Client: The binder covers a largely greasy face of the target, a DUF5062 domain-containing protein, where methionine, phenylalanine and tryptophan side chains sit among lysines and a few acids. These are the two chains.
Target sequence: MSKSSKLHNEDKLVKKALEIAGKMAKMQGFDLPQSPQPVKVKAIYLFLVDAKQITPLPESKLDGANIKHRLALWIHNALPDNDPLK
Starting binder, 89 residues: NNSSEKIRLIIINVMMEFLLFLLKQGFSDEEMEIFMKEFRKYIEEEMKEHGEEPEDEEELEEFFERVYKKFLKSKEYKEALEEIKKERQ

Folding the sequences together gives this model.
């Protein structure tokens, strides 16, 4: 029930985060792999770390689920309070 | 070179600041893309008009923050905003 609990609509928040941050990364010339999806997700995470939007995960916790959770938290904070995904 | 990389990263940071501003306003993905392209173009024109780049990282950051604040008051931003509002009707 603490800091590691999933957000309401977390899977949809992840999709939104990937869409928004992926477009921004491409606009800035960051080369995003097209596939496989876990590699693309990690590349977008690293872009957001470089842009100082996400504090990097410790190596012991650097996995797909923890990355997705960090993406969901990032976009949740950025969206307006009345967004349907909140 | 080091100067080029520093400028690139600072531009990324200020464009991300604008992106977060747009997200908080509730613009669609397509609308945000229009704004982001306008802001990038505005940054490029401001750099060309001044011709000189600040020497250190802190001065570069201050320069691009001023450019961002000028953009929010600019006719370019206001015209993009008005056009988006007309399309919503």
């Amino acid at each position: 029930m603490s800091k590691s609990s999933k957000l309401h609509n977390e899977d949809k928040l992840v999709k939104k985060a990937l869409e928004i941050a992926g477009k921004m990364a491409k606009m800035q010339g960051f080369d995003l792999p097209q596939s496989p999806q876990p590699v693309k997700v990690k590349a977008i995470y690293l872009f957001l770390v470089d842009a100082k939007q996400i504090t990097p995960l410790p190596e012991s916790k650097l996995d797909g689920a923890n990355i997705k959770h960090r993406l969901a938290l990032w976009i949740h904070n950025a969206l307006p309070d009345n967004d349907p995904l909140k | 070179n080091n100067s080029s990389e520093k400028i690139r990263l600072i531009i990324i940071n200020v464009m991300m600041e604008f992106l977060l501003f747009l997200l908080k306003q509730g613009f669609s993905d397509e609308e945000m893309e229009i704004f982001m392209k306008e802001f990038r173009k505005y940054i490029e024109e401001e750099m060309k008009e001044h011709g000189e780049e600040p020497e250190d990282e802190e001065e570069l950051e201050e320069f691009f923050e001023r450019v961002y604040k000028k953009f929010l008051k600019s006719k370019e931003y206001k015209e993009a905003l008005e056009e988006i509002k007309k399309e919503r009707q």
What holds them together at the start?

Consultant: Mostly the binder's helix 1. Its I12, M16, L19, L20 and L23 pack against the target's I20, M24, Q28, F47, Q53, W74 and A78. On helix 2, M36 packs on the target's M24 and M27, R40 hydrogen-bonds at M27 and Q28, and D29 pairs with K16. This design is the first baseline. Keep in mind that the structures and the binding outcomes alike are computed estimates, and nobody has measured them.

Client: The first trial makes four helix 1 mutations: I to V at position 12, L to A at 19, L to F at 23 and K to E at 24. I12 packs on the target's Q28 and F47, L19 on I20 and M24, and L23 on I20 and A78. K24 hydrogen-bonds to the backbone of N77 and L79, near the like charge of K86. Does this set reduce how well the binder is predicted to hold the target?

Consultant: Yes, the predicted hold is much reduced, so the baseline stays. The model finds no trustworthy placement for this variant, which leaves no new contacts to read. Losing greasy bulk at position 19 may contribute, but four changes made together can't be separated.

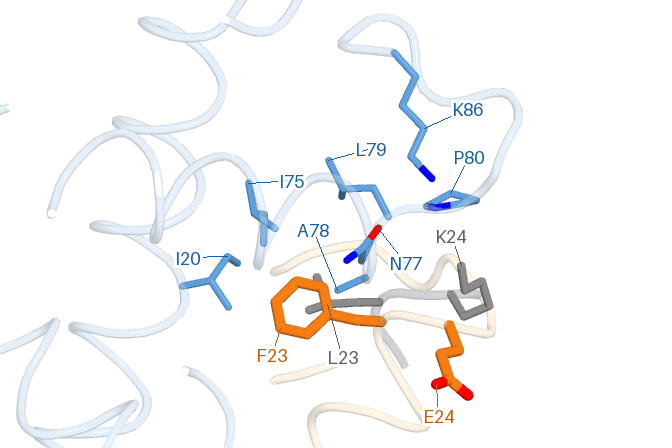
L to F at position 23 and K to E at position 24, old side chains gray and new ones orange, laid onto the earlier pose beside the target's I20, N77, L79 and K86 in blue. Only one of the repeated predictions is pictured each time, with dashes for its possible hydrogen bonds; the description keeps to bonds found in a majority of the models.

Client: Next, M to S at position 16, mid-helix 1, where M16 packs on the target's M24, F47 and Q53. Is that variant predicted to be a stronger or weaker binder than the baseline?

Consultant: Weaker, and the baseline is unchanged. S16 keeps only Q53. Elsewhere K24 gains a salt bridge with the target's D81, but L19 loses I20 and M36 loses M24. Serine is probably too small and polar to replace methionine among greasy neighbors.

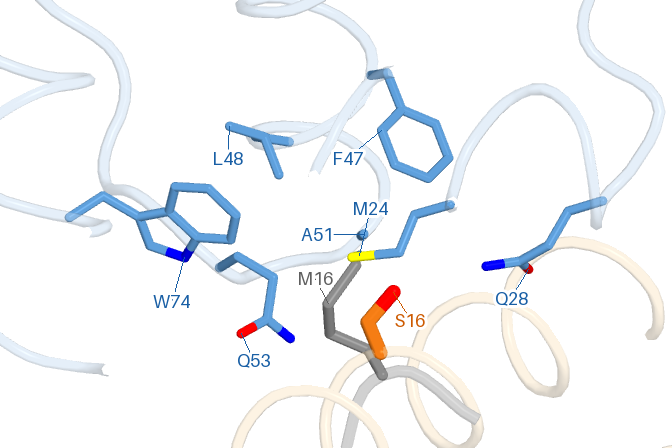
M to S at position 16, with the target's M24, F47, Q53 and W74.

Client: This trial combines L to S at position 20, L to Y at 23, K to E at 37 and R to F at 40. L20 packs on the target's W74, and L23 on I20 and A78. K37 only grazes M27, while R40 hydrogen-bonds to M27's backbone and to Q28. Is the set expected to impair binding?

Consultant: Yes, binding is predicted to be impaired, and the baseline stands. Yet there are gains: Y23 spreads over K16, I75, A78, L79 and P80, E37 pairs with K23, and F40 packs on M27. S20 swaps its packing on W74 for a hydrogen bond to A78's backbone, and the binder shifts, with M16 losing F47 and Q53. The lost greasy contacts may outweigh the gains, but no single mutation can be blamed.

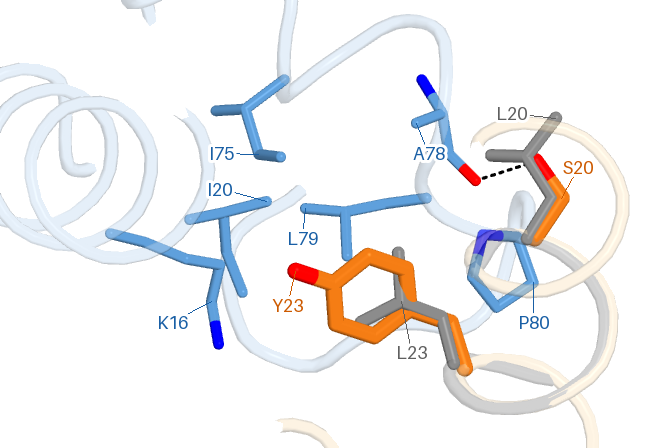
L to Y at position 23 and L to S at position 20, the old binder laid onto the new pose, with the target's K16, I20, I75, A78 and L79.

Client: Now a single mutation, N to D at position 13 on helix 1. N13 lightly touches the target's D50, A51 and K52. Could it boost the predicted binding?

Consultant: No, it likely reduces binding, so the baseline remains. D13 has no steady contact with the target. Placing a negative charge near D50 is a plausible cause, though K52 is close by too.

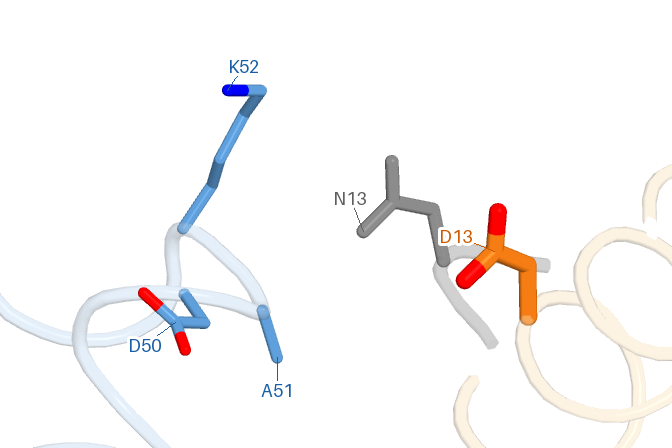
N to D at position 13, with the target's D50, A51 and K52.

Client: Then I to V at position 11 and M to L at position 16. I11 barely reaches the target's Q28, while M16 packs on M24, F47 and Q53. Do these reduce the predicted hold?

Consultant: No, the hold is predicted to become firmer, and this variant is the new baseline. L16 packs on M24, Q53 and W74, giving up F47, while V11 has no steady contact. N13 now hydrogen-bonds to A51's backbone, although M36 loses M24 and M27. Leucine keeps position 16 greasy, which probably suits W74, but the two mutations weren't separated.

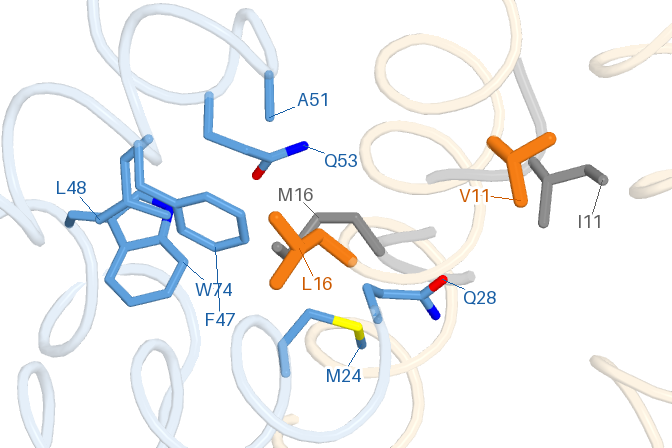
M to L at position 16 and I to V at position 11, with the target's M24, F47, Q53 and W74.

Client: On that baseline, N to S at position 13. N13's side chain hydrogen-bonds to the backbone of the target's A51, and its own backbone bonds to Q53. Is the variant predicted to be stronger or weaker?

Consultant: Much weaker, so the baseline holds. S13 keeps the A51 bond and packs on that residue, but the Q53 bond goes, as does R8's bond to Q28's backbone. E33 gains a salt bridge with K23. Serine's shorter side chain may fit less well, though these contacts hardly explain so large a drop.

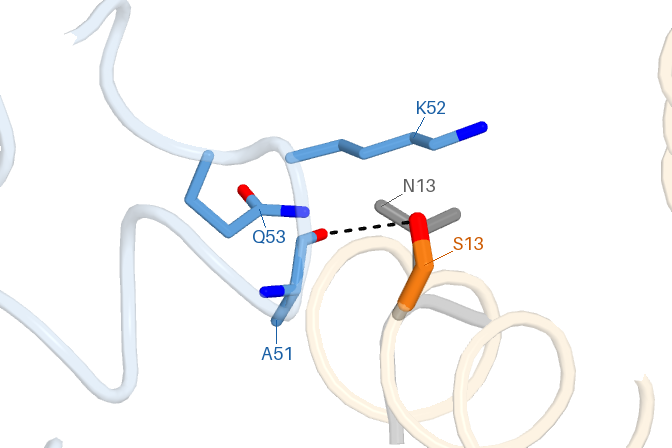
N to S at position 13, with the target's A51, K52 and Q53.

Client: What about R to Q at position 40, on helix 2? In this baseline R40 only brushes the target's M27. Is binding expected to be impaired?

Consultant: No, it is predicted to improve, and this becomes the baseline. Q40 packs on M27, and M15 now does too. An uncharged side chain probably sits more comfortably beside methionine than arginine does.

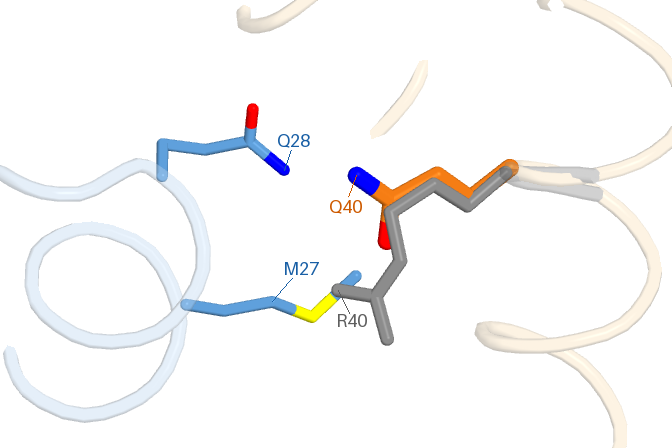
R to Q at position 40, with the target's M27 and Q28.

Client: The next set is I to S at position 12, E to Y at 17, Q to E at 40 and E to Y at 61. I12 packs on the target's Q28, F30 and F47, E17 hydrogen-bonds to Q53, Q40 packs on M27, and E61 on helix 3 pairs with K52. Could this boost predicted binding?

Consultant: No, it likely reduces binding substantially, and the baseline stays. S12 keeps only Q28, and the other three new residues have no steady contact. R8 also loses Q28 and F30. Polar serine is a poor match for two phenylalanines, but the other losses may matter as much.

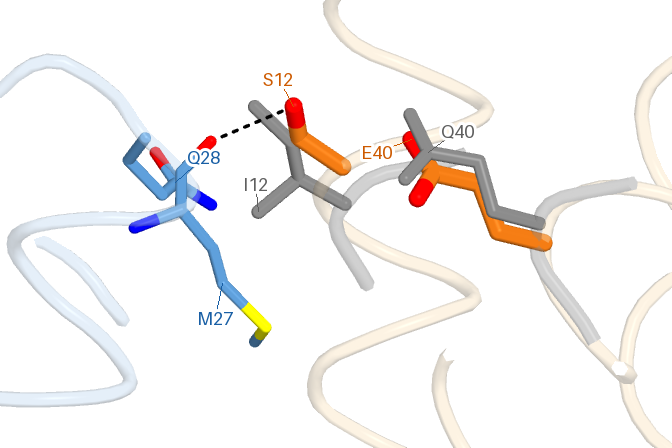
I to S at position 12 and Q to E at position 40, the old binder laid onto the new pose, with the target's M27 and Q28.

Client: Another helix 1 set: R to V at position 8, L to V at 16, L to Q at 20 and L to E at 23. R8 hydrogen-bonds to the backbone of the target's Q28 and packs on F30. L16 packs on M24, Q53 and W74, L20 on W74 and A78, and L23 on I20. Do these reduce the predicted hold?

Consultant: Yes, by a wide margin, and the baseline is kept. The model can't place this variant reliably, so its contacts are unknown. Putting polar or charged groups at 20 and 23, where the target is greasy, is a likely contributor, but the set hides each share.

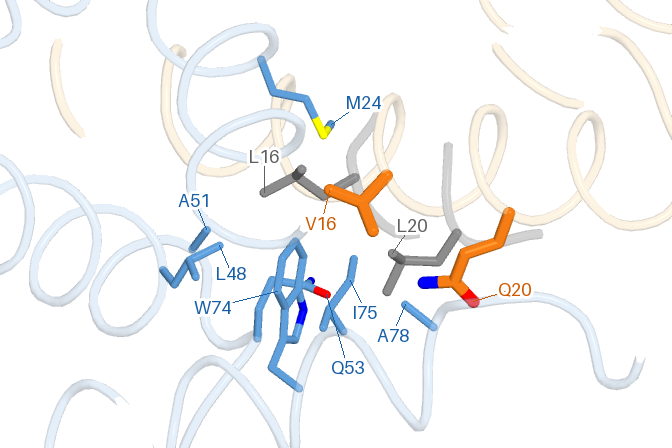
L to V at position 16 and L to Q at position 20, with the target's M24, Q53, W74 and A78.

Client: A single mutation again: L to G at position 16, removing the side chain that packs on the target's M24, Q53 and W74. Is this predicted to be a stronger or weaker binder?

Consultant: Far weaker, so the baseline stands. G16 barely meets M24 and Q53, M15 loses M24 and M27, and I12 loses F30. With no side chain, glycine probably leaves a greasy gap.

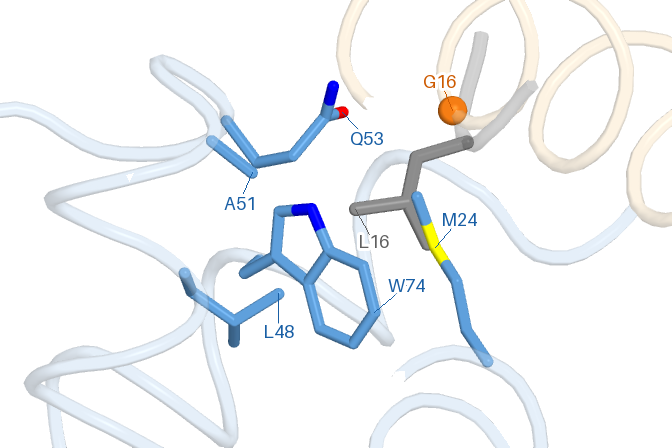
L to G at position 16, with the target's M24, L48, Q53 and W74.

Client: Next, D to L at position 29, at the start of helix 2, with E to K at position 62. D29 pairs with the target's K23 but lies near the like charge of E19, and E62 has no steady contact. Is binding expected to be impaired?

Consultant: Yes, severely, and the baseline remains. L29 packs on E19 and K23, while K62 still touches nothing steadily. L16 trades W74 for F47 and L48, and E57 loses its salt bridge with K52. Losing the attraction to K23 could hurt, but K62 may share the blame.

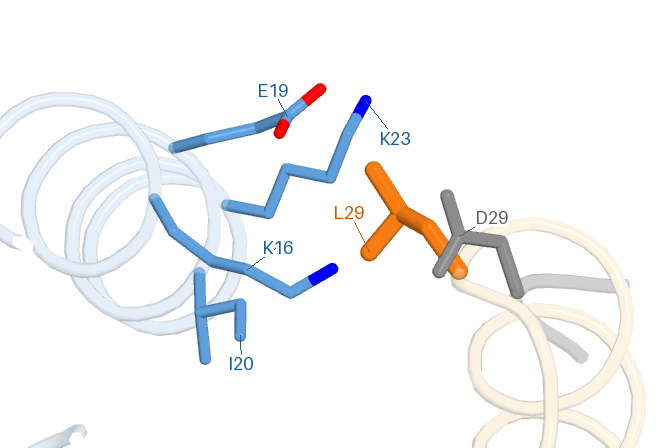
D to L at position 29, with the target's K16, E19, I20 and K23.

Client: N to S at position 13 returns, now with Q40 in the baseline. N13 still hydrogen-bonds to the backbone of the target's A51 and, through its own backbone, to Q53. Could it boost predicted binding this time?

Consultant: No, it likely reduces binding, though less drastically than before, and the baseline stays. S13 keeps both bonds and packs on A51. M15 loses M27 and E17 loses Q53, which may play a part, but the contacts at position 13 itself don't explain the result.

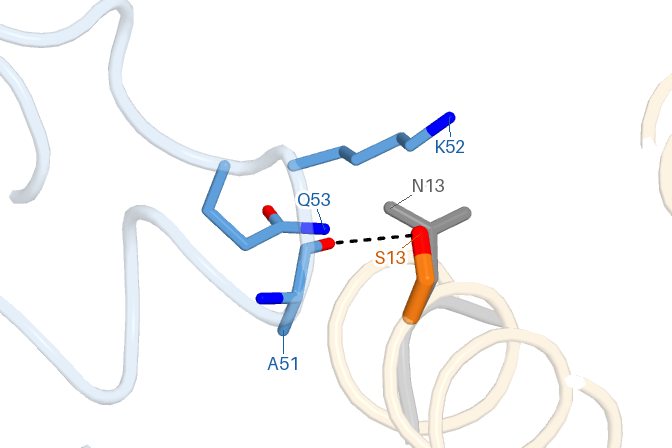
N to S at position 13 in the later baseline, with the target's A51, K52 and Q53.

Client: Four more together: L to F at position 19, L to M at 23, D to A at 29 and E to W at 57. L19 and L23 pack on the target's I20, D29 pairs with K23 near E19, and E57 on helix 3 pairs with K52. Do they reduce the predicted hold?

Consultant: Yes, greatly, with no change of baseline. Again no reliable placement emerges. Two acids that pair with lysines are gone, a plausible loss, but the set can't show which mutation matters most.

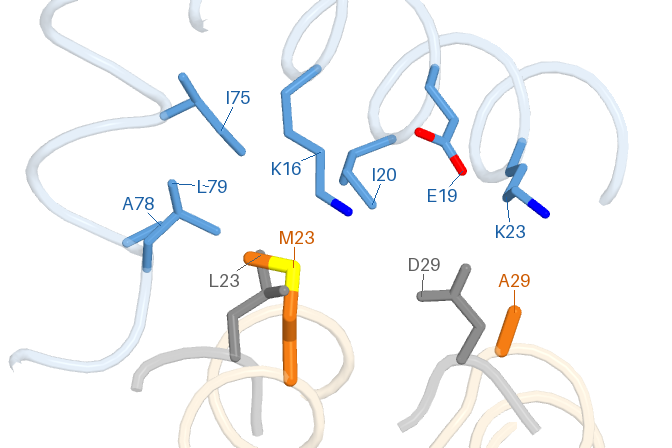
L to M at position 23 and D to A at position 29, with the target's E19, I20, K23 and L79.

Client: Now L to A at position 23 with M to I at position 47. L23 packs on the target's I20, and M47 has no steady contact. Is the variant predicted to be stronger or weaker?

Consultant: Much weaker, and the baseline stays. A23 barely touches K16 and I20, and I47 still makes no steady contact. The binder shifts, with R8 leaving Q28 and F30 to pair with D50. Alanine probably offers too little greasy surface, though I47 can't be ruled out.

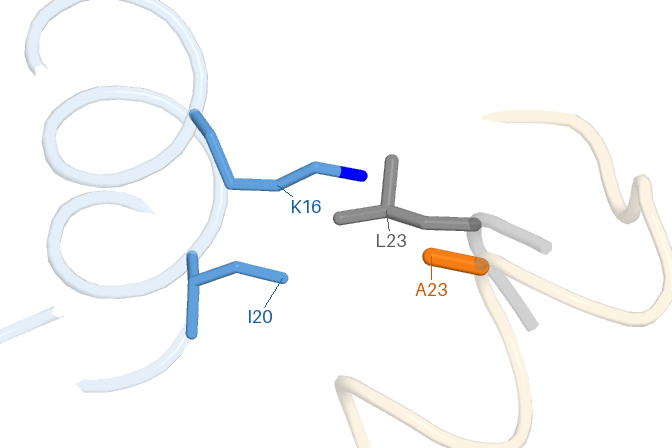
L to A at position 23, the old binder laid onto the new pose, with the target's K16 and I20.

Client: This set has R to N at position 8, V to I at 11, N to S at 13 and L to K at 72. R8 hydrogen-bonds to the backbone of the target's Q28 and packs on F30, and N13 bonds with A51 and Q53. V11 and L72 have no steady contact. Is binding expected to be impaired?

Consultant: Yes, heavily, so the baseline is unchanged. N8 loses its contacts, S13 only packs on A51, I11 grazes Q28 and K72 touches nothing steadily. L16 also loses W74, and K24 its salt bridge with D81. Asparagine is shorter than arginine and uncharged, which may explain the loss at position 8, but not the whole result.

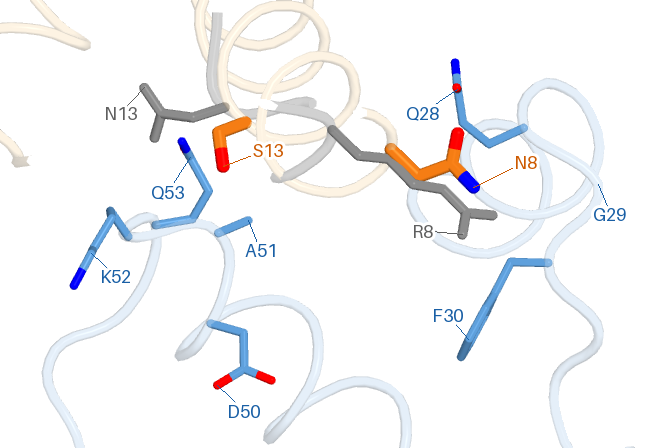
N to S at position 13 and R to N at position 8, with the target's Q28, F30, A51 and Q53.

Client: Then L to T at position 16 and Q to Y at position 40. L16 packs on the target's M24, Q53 and W74, and Q40 on M27. Could this pair boost predicted binding?

Consultant: No, it likely cuts binding sharply, and the baseline holds. T16 keeps M24 and Q53 and hydrogen-bonds to Q28, but loses W74. Y40 has no steady contact, and M15 leaves M24 and M27. Threonine is smaller and more polar than leucine, a likely handicap here, though Y40 may add to it.

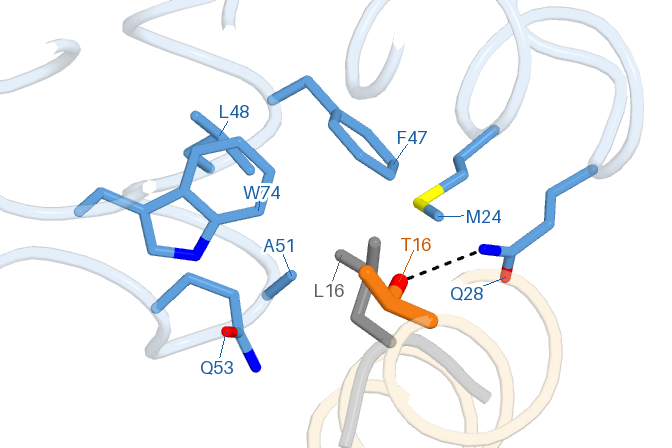
L to T at position 16, with the target's M24, Q28, Q53 and W74.

Client: Next, R to K at position 8, L to M at 19, D to L at 29 and R to K at 66. R8 hydrogen-bonds to the backbone of the target's Q28 and packs on F30, L19 packs on I20, D29 pairs with K23 near E19, and R66 has no steady contact. Do they reduce the predicted hold?

Consultant: No, the hold is predicted to be firmer, and this is the new baseline. K8 keeps the Q28 bond and F30, M19 reaches I20, K23 and M24, and L29 packs on E19 and K23. K66 still makes no steady contact. E33 now packs on K23 and Q40 hydrogen-bonds to Q28, while M15 loses M27 and E17 loses Q53. M19's wider greasy contact may help, but the credit can't be divided.

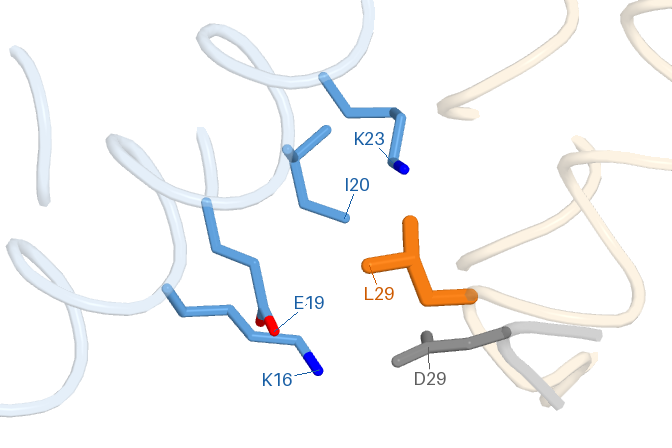
D to L at position 29, with the target's K16, E19, I20 and K23.

Client: So which design finishes as the best?

Consultant: That last baseline, predicted to bind far better than the start.
Final binder: NNSSEKIKLIVINVMLEFMLFLLKQGFSLEEMEIFMKEFQKYIEEEMKEHGEEPEDEEELEEFFEKVYKKFLKSKEYKEALEEIKKERQ

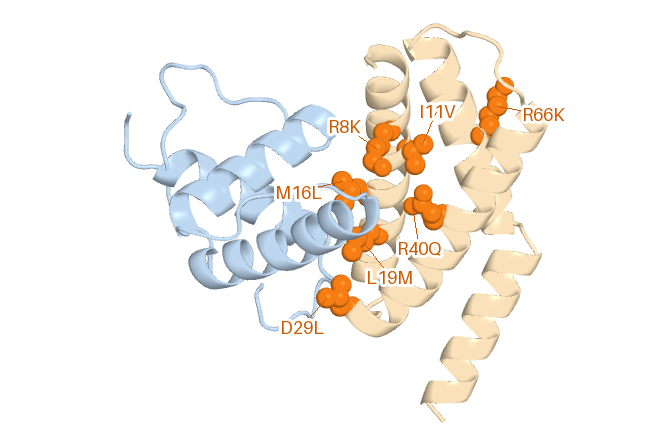
The whole final complex, target pale blue and binder pale orange, with the side chains that differ from the start as orange spheres.

Client: What, then, does this target want from a binder?

Consultant: The predictions favor a greasy stripe along helix 1. Position 16 is the clearest case: leucine is favored against M24, Q53 and W74, and glycine and serine each lost when tried alone. Positions 12, 20 and 23 also favor large greasy side chains, here I12, L20 and L23. Every replacement there lost, but always alongside other mutations. Position 19 accepts leucine or methionine.

Around that stripe, asparagine is favored at position 13, by A51 and Q53, since aspartate and serine each lost alone. Position 8 seems to want a positive side chain, arginine or lysine, near Q28 and F30. K24 is worth keeping by L79 and D81, though only glutamate was tried there, within a set. On helix 2, glutamine beats arginine at position 40, near M27 and Q28. Acids at 33, 57 and 61 can pair with K23 and K52.

Position 29 stays unsettled, because leucine appeared in both a losing and a winning set. What the predictions advise against is small or polar side chains in the greasy stripe, and a negative charge at position 13.